The target is a cytochrome oxidase subunit II copper A binding domain-containing protein from the FCB group.

Target sequence: MRSHIRFLLWGLILLGANGCPPALPPGPLRIQITGEEYTWQFRYPGPDGELQTDDDLTKPGEELHLPLGIEVEIELTSRDYIYTFALPHLDLHQVAVPDLTFALAFTPQTSGVFAFVGDQMCGFEHESLNGRVVVESPAAFVDWLAGP

Starting minibinder: GRIALDRISDGTALLTSIVDGEERELEIDISGLSDDEANRKLVRAVKEVLREHPKEFAKQLKQ

Co-folded model of the target and the binder:
């Protein structure tokens, strides 16, 4: 029981750290947001830190989770119509255009729950384009991202 | 560069672009168009701005 307990605690910590939490890439965290059929899809980089790879993490477009204090680059596109995507609490907005990618870059400075707002430009409001932004500690974000 | 797209009235969209720090506006008439026709017209308008300012928007054209 000598140093084995200390080694096991170190091993458990290392296994937890090696349990493949989603890596934050060098530089900004890149998140792809894709509009399709009046909804959003959120894609986060997986453990390799790269979008558009086999380990990408896809989340439902109802809640956008962001890590406090980490620069984020949202890459915005569409599979069908032209949409807009807005973060009103930051006074930021951008277009989602088929075959193009536009970016929103910012660093979340305040934890909490905010809104995102979307629009499909052809006249009708779509509540499915609206949702919540959850800004949380990096540790809570990683735990959320690793979940279902 | 930056691009914004807003509805400003029934049947009119406003395309705002910021190129070299200068704001430019284009009103786009979508009245009487189906949703698909209006969508295609708006997409074409955005792509034309990008073609007119290729250096400003070069990274938006990467696949």
């Amino acid at each position: 029981m000598r140093s084995h307990i200390r080694f096991l605690l170190w091993g458990l910590i290392l296994l937890g750290a090696n349990g493949c939490p989603p890596a934050l890439p060098p530089g900004p965290l890149r998140i792809q947001i894709t509009g399709e059929e009046y909804t959003w899809q959120f894609r986060y980089p997986g453990p390799d830190g790269e979008l558009q790879t086999d380990d990408d993490l896809t989340k439902p477009g109802e809640e956008l989770h962001l890590p406090l204090g980490i620069e984020v680059e949202i890459e915005l596109t569409s599979r069908d119509y032209i949409y807009t995507f807005a973060l009103p609490h930051l006074d930021l907005h951008q277009v989602a255009v088929p075959d193009l990618t536009f970016a929103l870059a910012f660093t979340p400075q305040t934890s909490g729950v905010f809104a995102f707002v979307g629009d499909q430009m052809c006249g009708f409001e779509h509540e499915s384009l609206n949702g919540r932004v959850v800004v949380e500690s990096p540790a809570a974000f990683v735990d959320w991202l690793a979940g279902p | 560069g930056r691009i914004a797209l807003d509805r400003i009235s029934d049947g009119t969209a406003l395309l705002t672009s910021i190129v070299d720090g200068e704001e430019r506006e284009l009103e786009i008439d979508i009245s009487g168009l189906s949703d698909d026709e209006a969508n295609r017209k708006l997409v074409r308008a955005v792509k034309e701005v990008l073609r007119e300012h290729p250096k400003e928007f070069a990274k938006q054209l990467k696949q």

All structures and outcomes here are computed predictions of binding, not measurements.

Q: What does R7Y+N39L+K47N do to the starting design?

A: The predicted effect is strongly negative. Binder R7, on the first strand, and K47, on the first helix, originally form salt bridges with target D119 and D99, while N39 hydrogen-bonds to the backbone of target I82. The replacements remove both charges and N39's amide, a plausible cause, though the variant has no reliable pose to inspect.

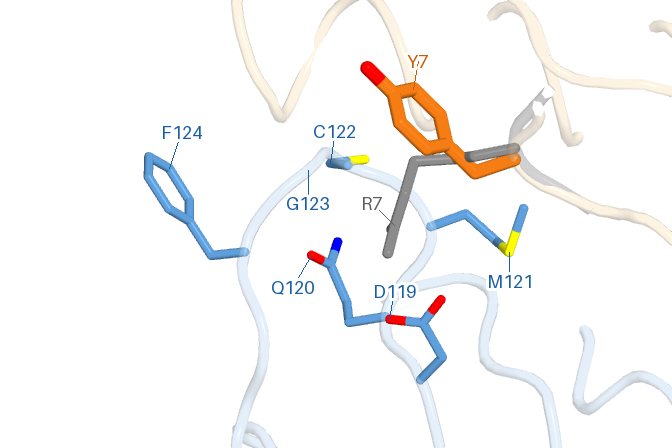
R7Y overlaid on the starting pose near target D119 and M121, with the old side chain gray, the new one orange and target residues blue. Each close-up shows one of several predicted models, with close polar atoms joined by dashes; some don't hold up in repeat predictions, and the text doesn't count them.

Q: How does the starting design respond to L42A+V46Y+Q60I?

A: This variant scores far below it. On the first helix, L42 rests against target I82 and V46 grazes the neighboring hydrophobic patch; second-helix Q60 meets target F102. Alanine may leave a hollow and tyrosine may crowd the patch, but the pose is too uncertain to tell.

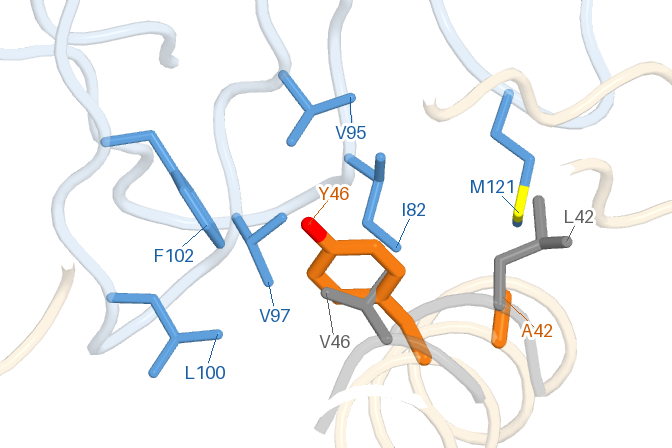
V46Y and L42A beside target I82, V97, L100 and F102.

Q: What about D6Q+D35E+V43I?

A: It outperforms the starting design in silico and becomes the incumbent. On the first helix, the longer E35 keeps target C122 and reaches a hydrogen bond with target Y38. Isoleucine at 43 adds target I82 to valine's contact with P98. Either extension could help, while strand position 6 still only brushes target M121.

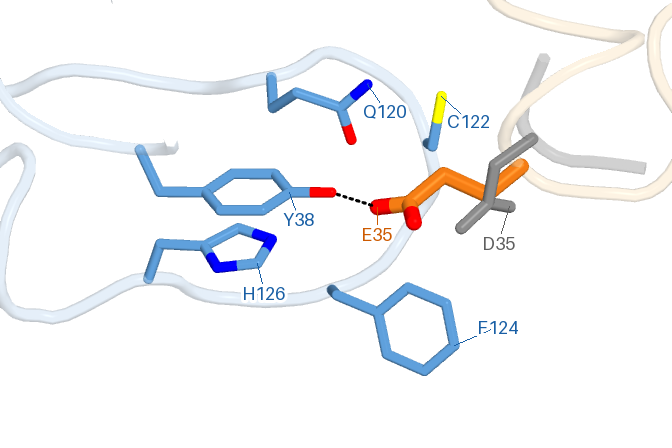
D35E near target Y38 and C122.

Q: How does R7M+I43H+K47H compare with this incumbent?

A: It is far inferior by the score. M7 and H47 still lie against target M121 and L100, but both salt bridges vanish. H43 hydrogen-bonds to the backbone of target P98 while letting go of I82. The lost charge pairs and hydrophobic contact probably outweigh the new bonding.

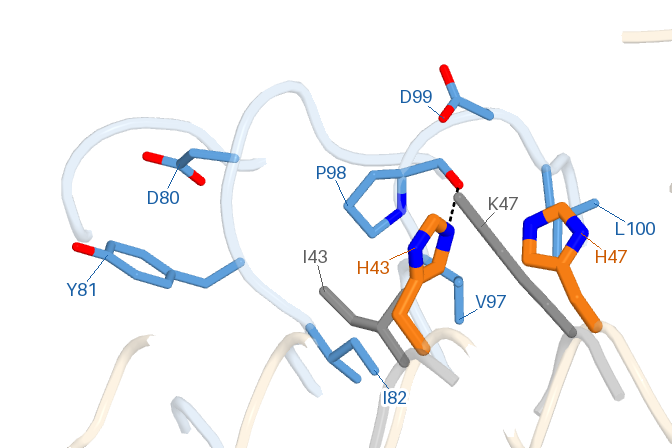
I43H and K47H near target I82, P98, D99 and L100.

Q: What follows from A4R+I43W?

A: The pair is expected to hurt badly. Strand position 4 goes from grazing target H93 to hydrogen-bonding with it, but W43 loses target P98. Binder L5 and L42 also leave target I82, suggesting that the bulky ring disturbs the surrounding fit.

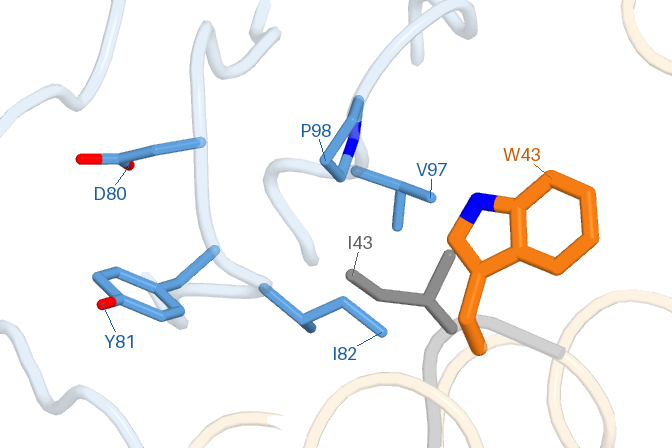
I43W beside target I82 and P98.

Q: What happens with I43T alone?

A: It scores far below the incumbent. Threonine retains target I82 but loses P98, and new bonds near the binder's C-terminus do not compensate. This isolated substitution suggests that a small, polar side chain poorly suits the hydrophobic surface here.

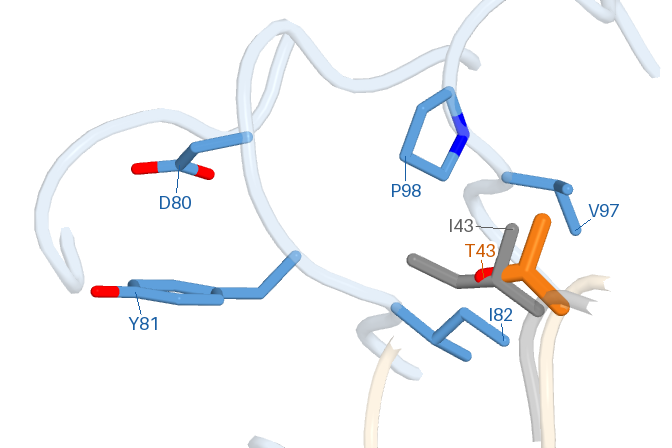
I43T beside target I82 and P98.

Q: How does A4L+R7F+L42I fare?

A: It underperforms severely in silico. L4 makes fuller contact with target H93, but F7 exchanges the D119 salt bridge and M121 contact for target C122. I42 only skims target I82, where leucine sat snugly. Either loss could matter.

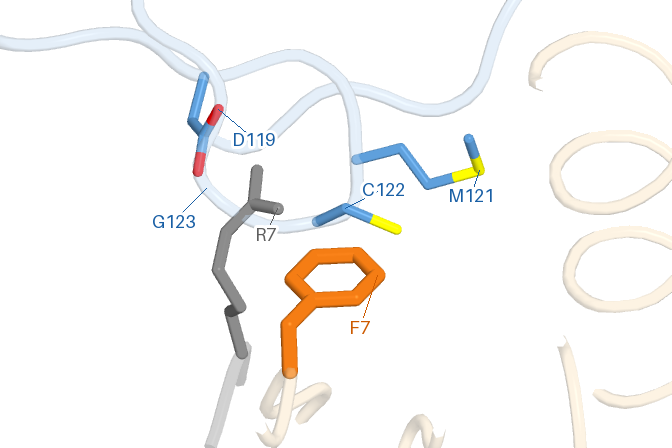
R7F near target D119, M121 and C122.

Q: Where does V19I+E35I+L50V stand?

A: It scores about level with the incumbent, which stays. Position 19, on the second strand, has no lasting target contact either way. I35 gives up the hydrogen bond to target Y38 but touches G123 as well as C122. First-helix V50 keeps target L100 and loses F102. These changes may be minor or may cancel.

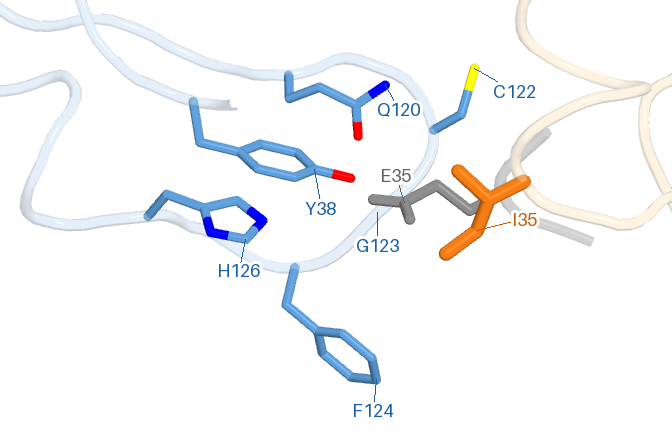
E35I near target Y38, C122 and G123.

Q: What is the effect of R7I+Q60F+L61K?

A: The prediction is sharply negative. I7 retains target M121 but cannot pair with D119. On the second helix, F60 only grazes target F102, which glutamine lay against, and K61 loses leucine's faint contact with target L100. The missing salt bridge is a recurring suspect, though both regions weaken.

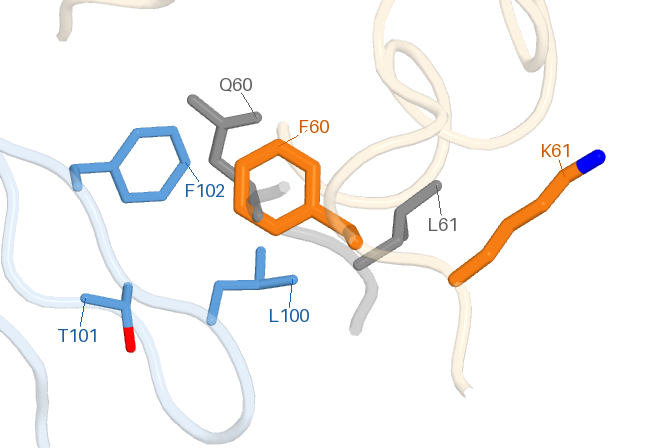
Q60F and L61K near target L100, T101 and F102.

Q: How does A4D+A38D compare?

A: It is superior by the score and is carried forward. D4 hydrogen-bonds to target H93, which alanine scarcely reached, while first-helix D38 loosens alanine's contact with target C122. Binder D36 gains a hydrogen bond to target Y81, and E35 trades target Y38 for G123. The H93 bond may contribute, but R4 also made one in a much poorer variant.

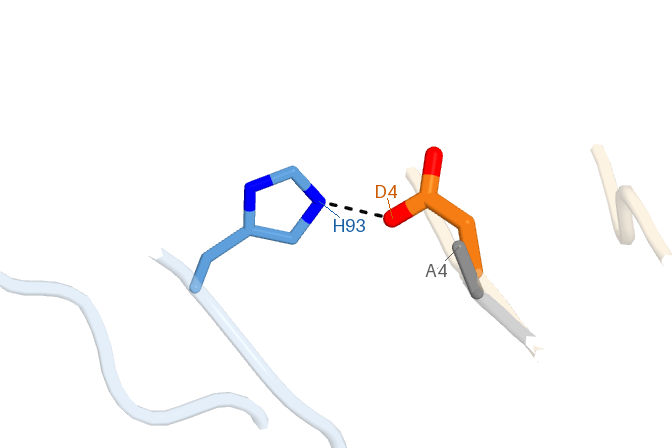
A4D beside target H93.

Q: What does N39D+L61E do to the new incumbent?

A: It is expected to hurt considerably. D39 keeps a backbone hydrogen bond with target I82 but loses the one N39 now makes with Q120, and binder D36 loses its bond to target Y81. E61 remains peripheral, near target D99 and L100. Asparagine can both donate and accept hydrogen bonds, which may explain its fit.

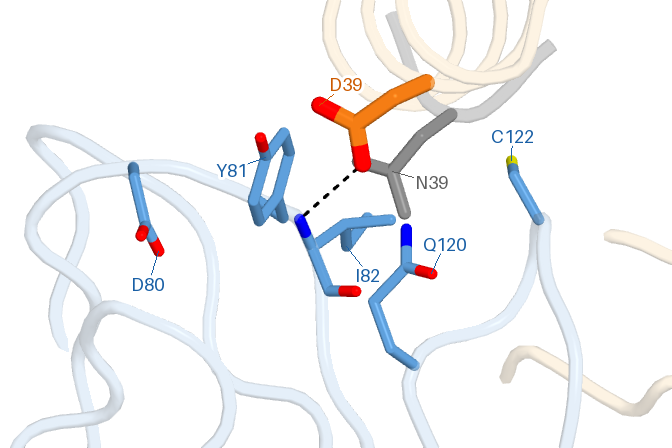
N39D near target Y81, I82 and Q120.

Q: What comes of Q6D+D38A+V49T?

A: It scores below the incumbent. A38 regains closer contact with target C122, position 6 stays marginal, and first-helix position 49 makes no persistent target contact. Elsewhere, the salt bridge from R7 to target D119 and the bond from D36 to target Y81 disappear. The damage therefore looks indirect.

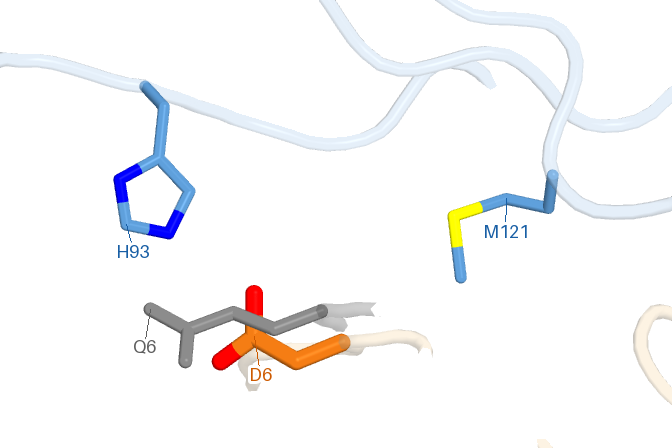
Q6D near target H93 and M121.

Q: How about R7L+E35M+L50F?

A: The variant is greatly inferior by the score, and its placement is uncertain. In the incumbent, R7 pairs with target D119 and hydrogen-bonds to the backbone of M121 and G123; leucine can do neither. The substitutions at E35, beside target C122, and L50, against target L100 and F102, may also contribute.

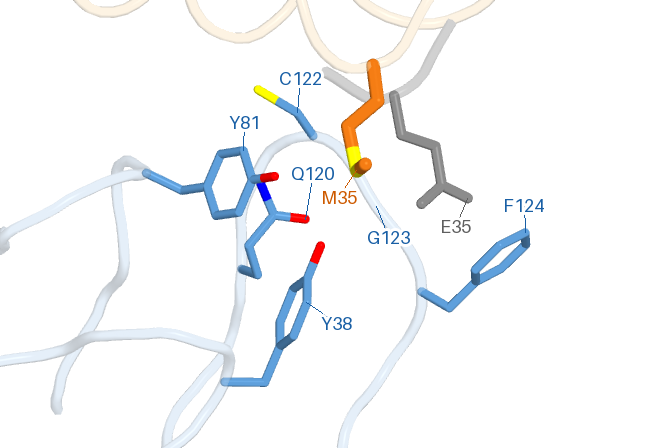
E35M near target C122 and G123.

Q: What does L5M+R7E+Q63L bring?

A: A large negative predicted effect, with no trustworthy pose. Strand residue L5 had nestled among target I82, V95 and M121, and terminal Q63 had hydrogen-bonded to the backbone of target D99. Those contacts may suffer, and E7 would likely repel target D119.

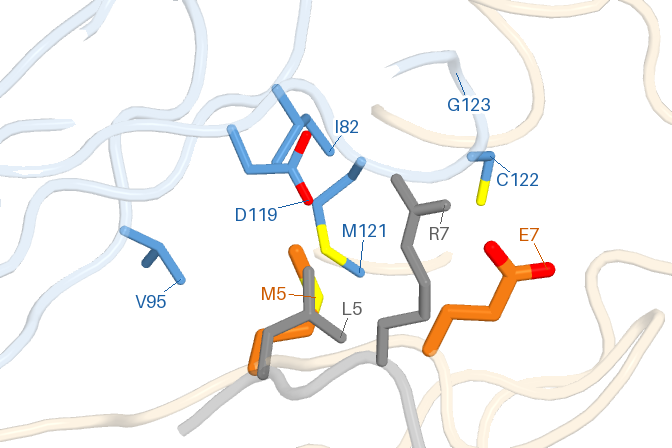
L5M and R7E near target I82, V95, D119 and M121.

Q: What does L50V do by itself?

A: It outperforms the incumbent in silico and replaces it. The shorter valine keeps target L100 but drops F102, and binder N39 loses some packing against target I82. These contacts do not explain the gain. The same substitution was part of a neutral variant earlier, so its benefit may depend on context.

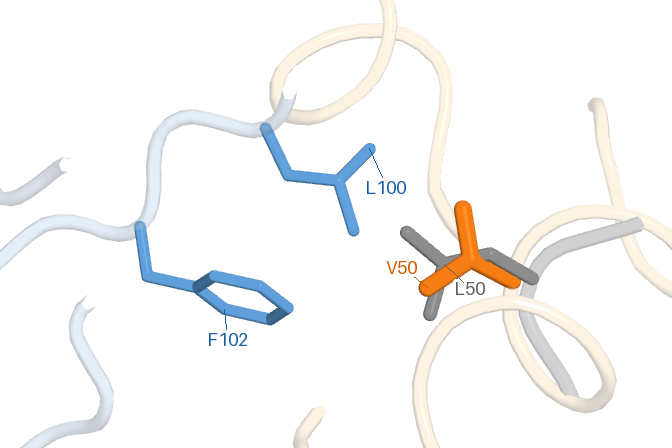
L50V beside target L100 and F102.

Q: How does R7F+I43N+K59L measure up?

A: It scores far below the incumbent. F7 spreads across target T84 and D119 through C122, but without arginine's salt bridge and hydrogen bonds. N43 leaves target Y81 and only brushes I82 and P98, while second-helix L59 loses a faint contact with target T101. Broad ring contact evidently does not make up for the combined losses.

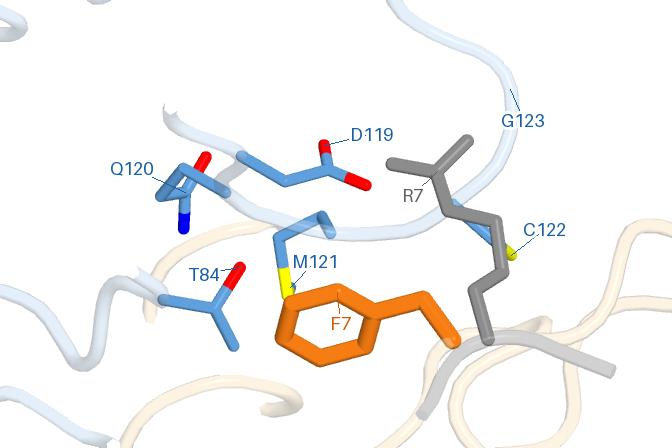
R7F near target T84, D119, M121 and C122.

The best design carries A4D+D6Q+D35E+A38D+V43I+L50V. It scores far above the start and has a confidently predicted interface.

Final sequence: GRIDLQRISDGTALLTSIVDGEERELEIDISGLSEDEDNRKLIRAVKEVVREHPKEFAKQLKQ

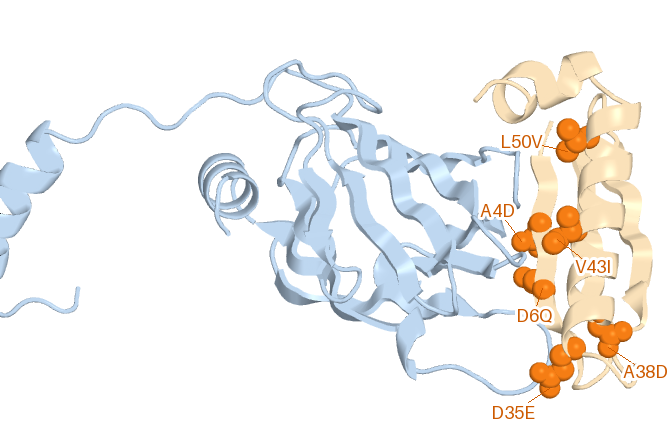
The final complex, with the target pale blue, the binder pale orange and side chains that differ from the start as orange spheres.

For this target, the predictions favor an aliphatic core edged by specific polar contacts. Binder L5, L42 and I43 cover target I82, with L5 also reaching V95 and M121, and I43 reaching Y81 and P98. Binder I3, V46 and V50 extend the core over target V97, L100 and F102. The single substitutions give the clearest guidance: isoleucine over threonine at 43, and valine over leucine at 50.

Around that core, the predictions favor arginine at 7 for target D119 and the nearby backbone, lysine at 47 for target D99, and asparagine at 39 for the backbone of target I82 and Q120. Binder D4 and D36 add hydrogen bonds to target H93 and Y81, and Q60 lies along target T101 and F102. Position 35 appears more tolerant.

The changes to avoid are replacing R7, K47 or N39, shrinking or reshaping L42, and putting a polar or bulky residue at 43. Every variant that replaces R7 scores far lower, although it, like most of these positions, is only changed alongside others.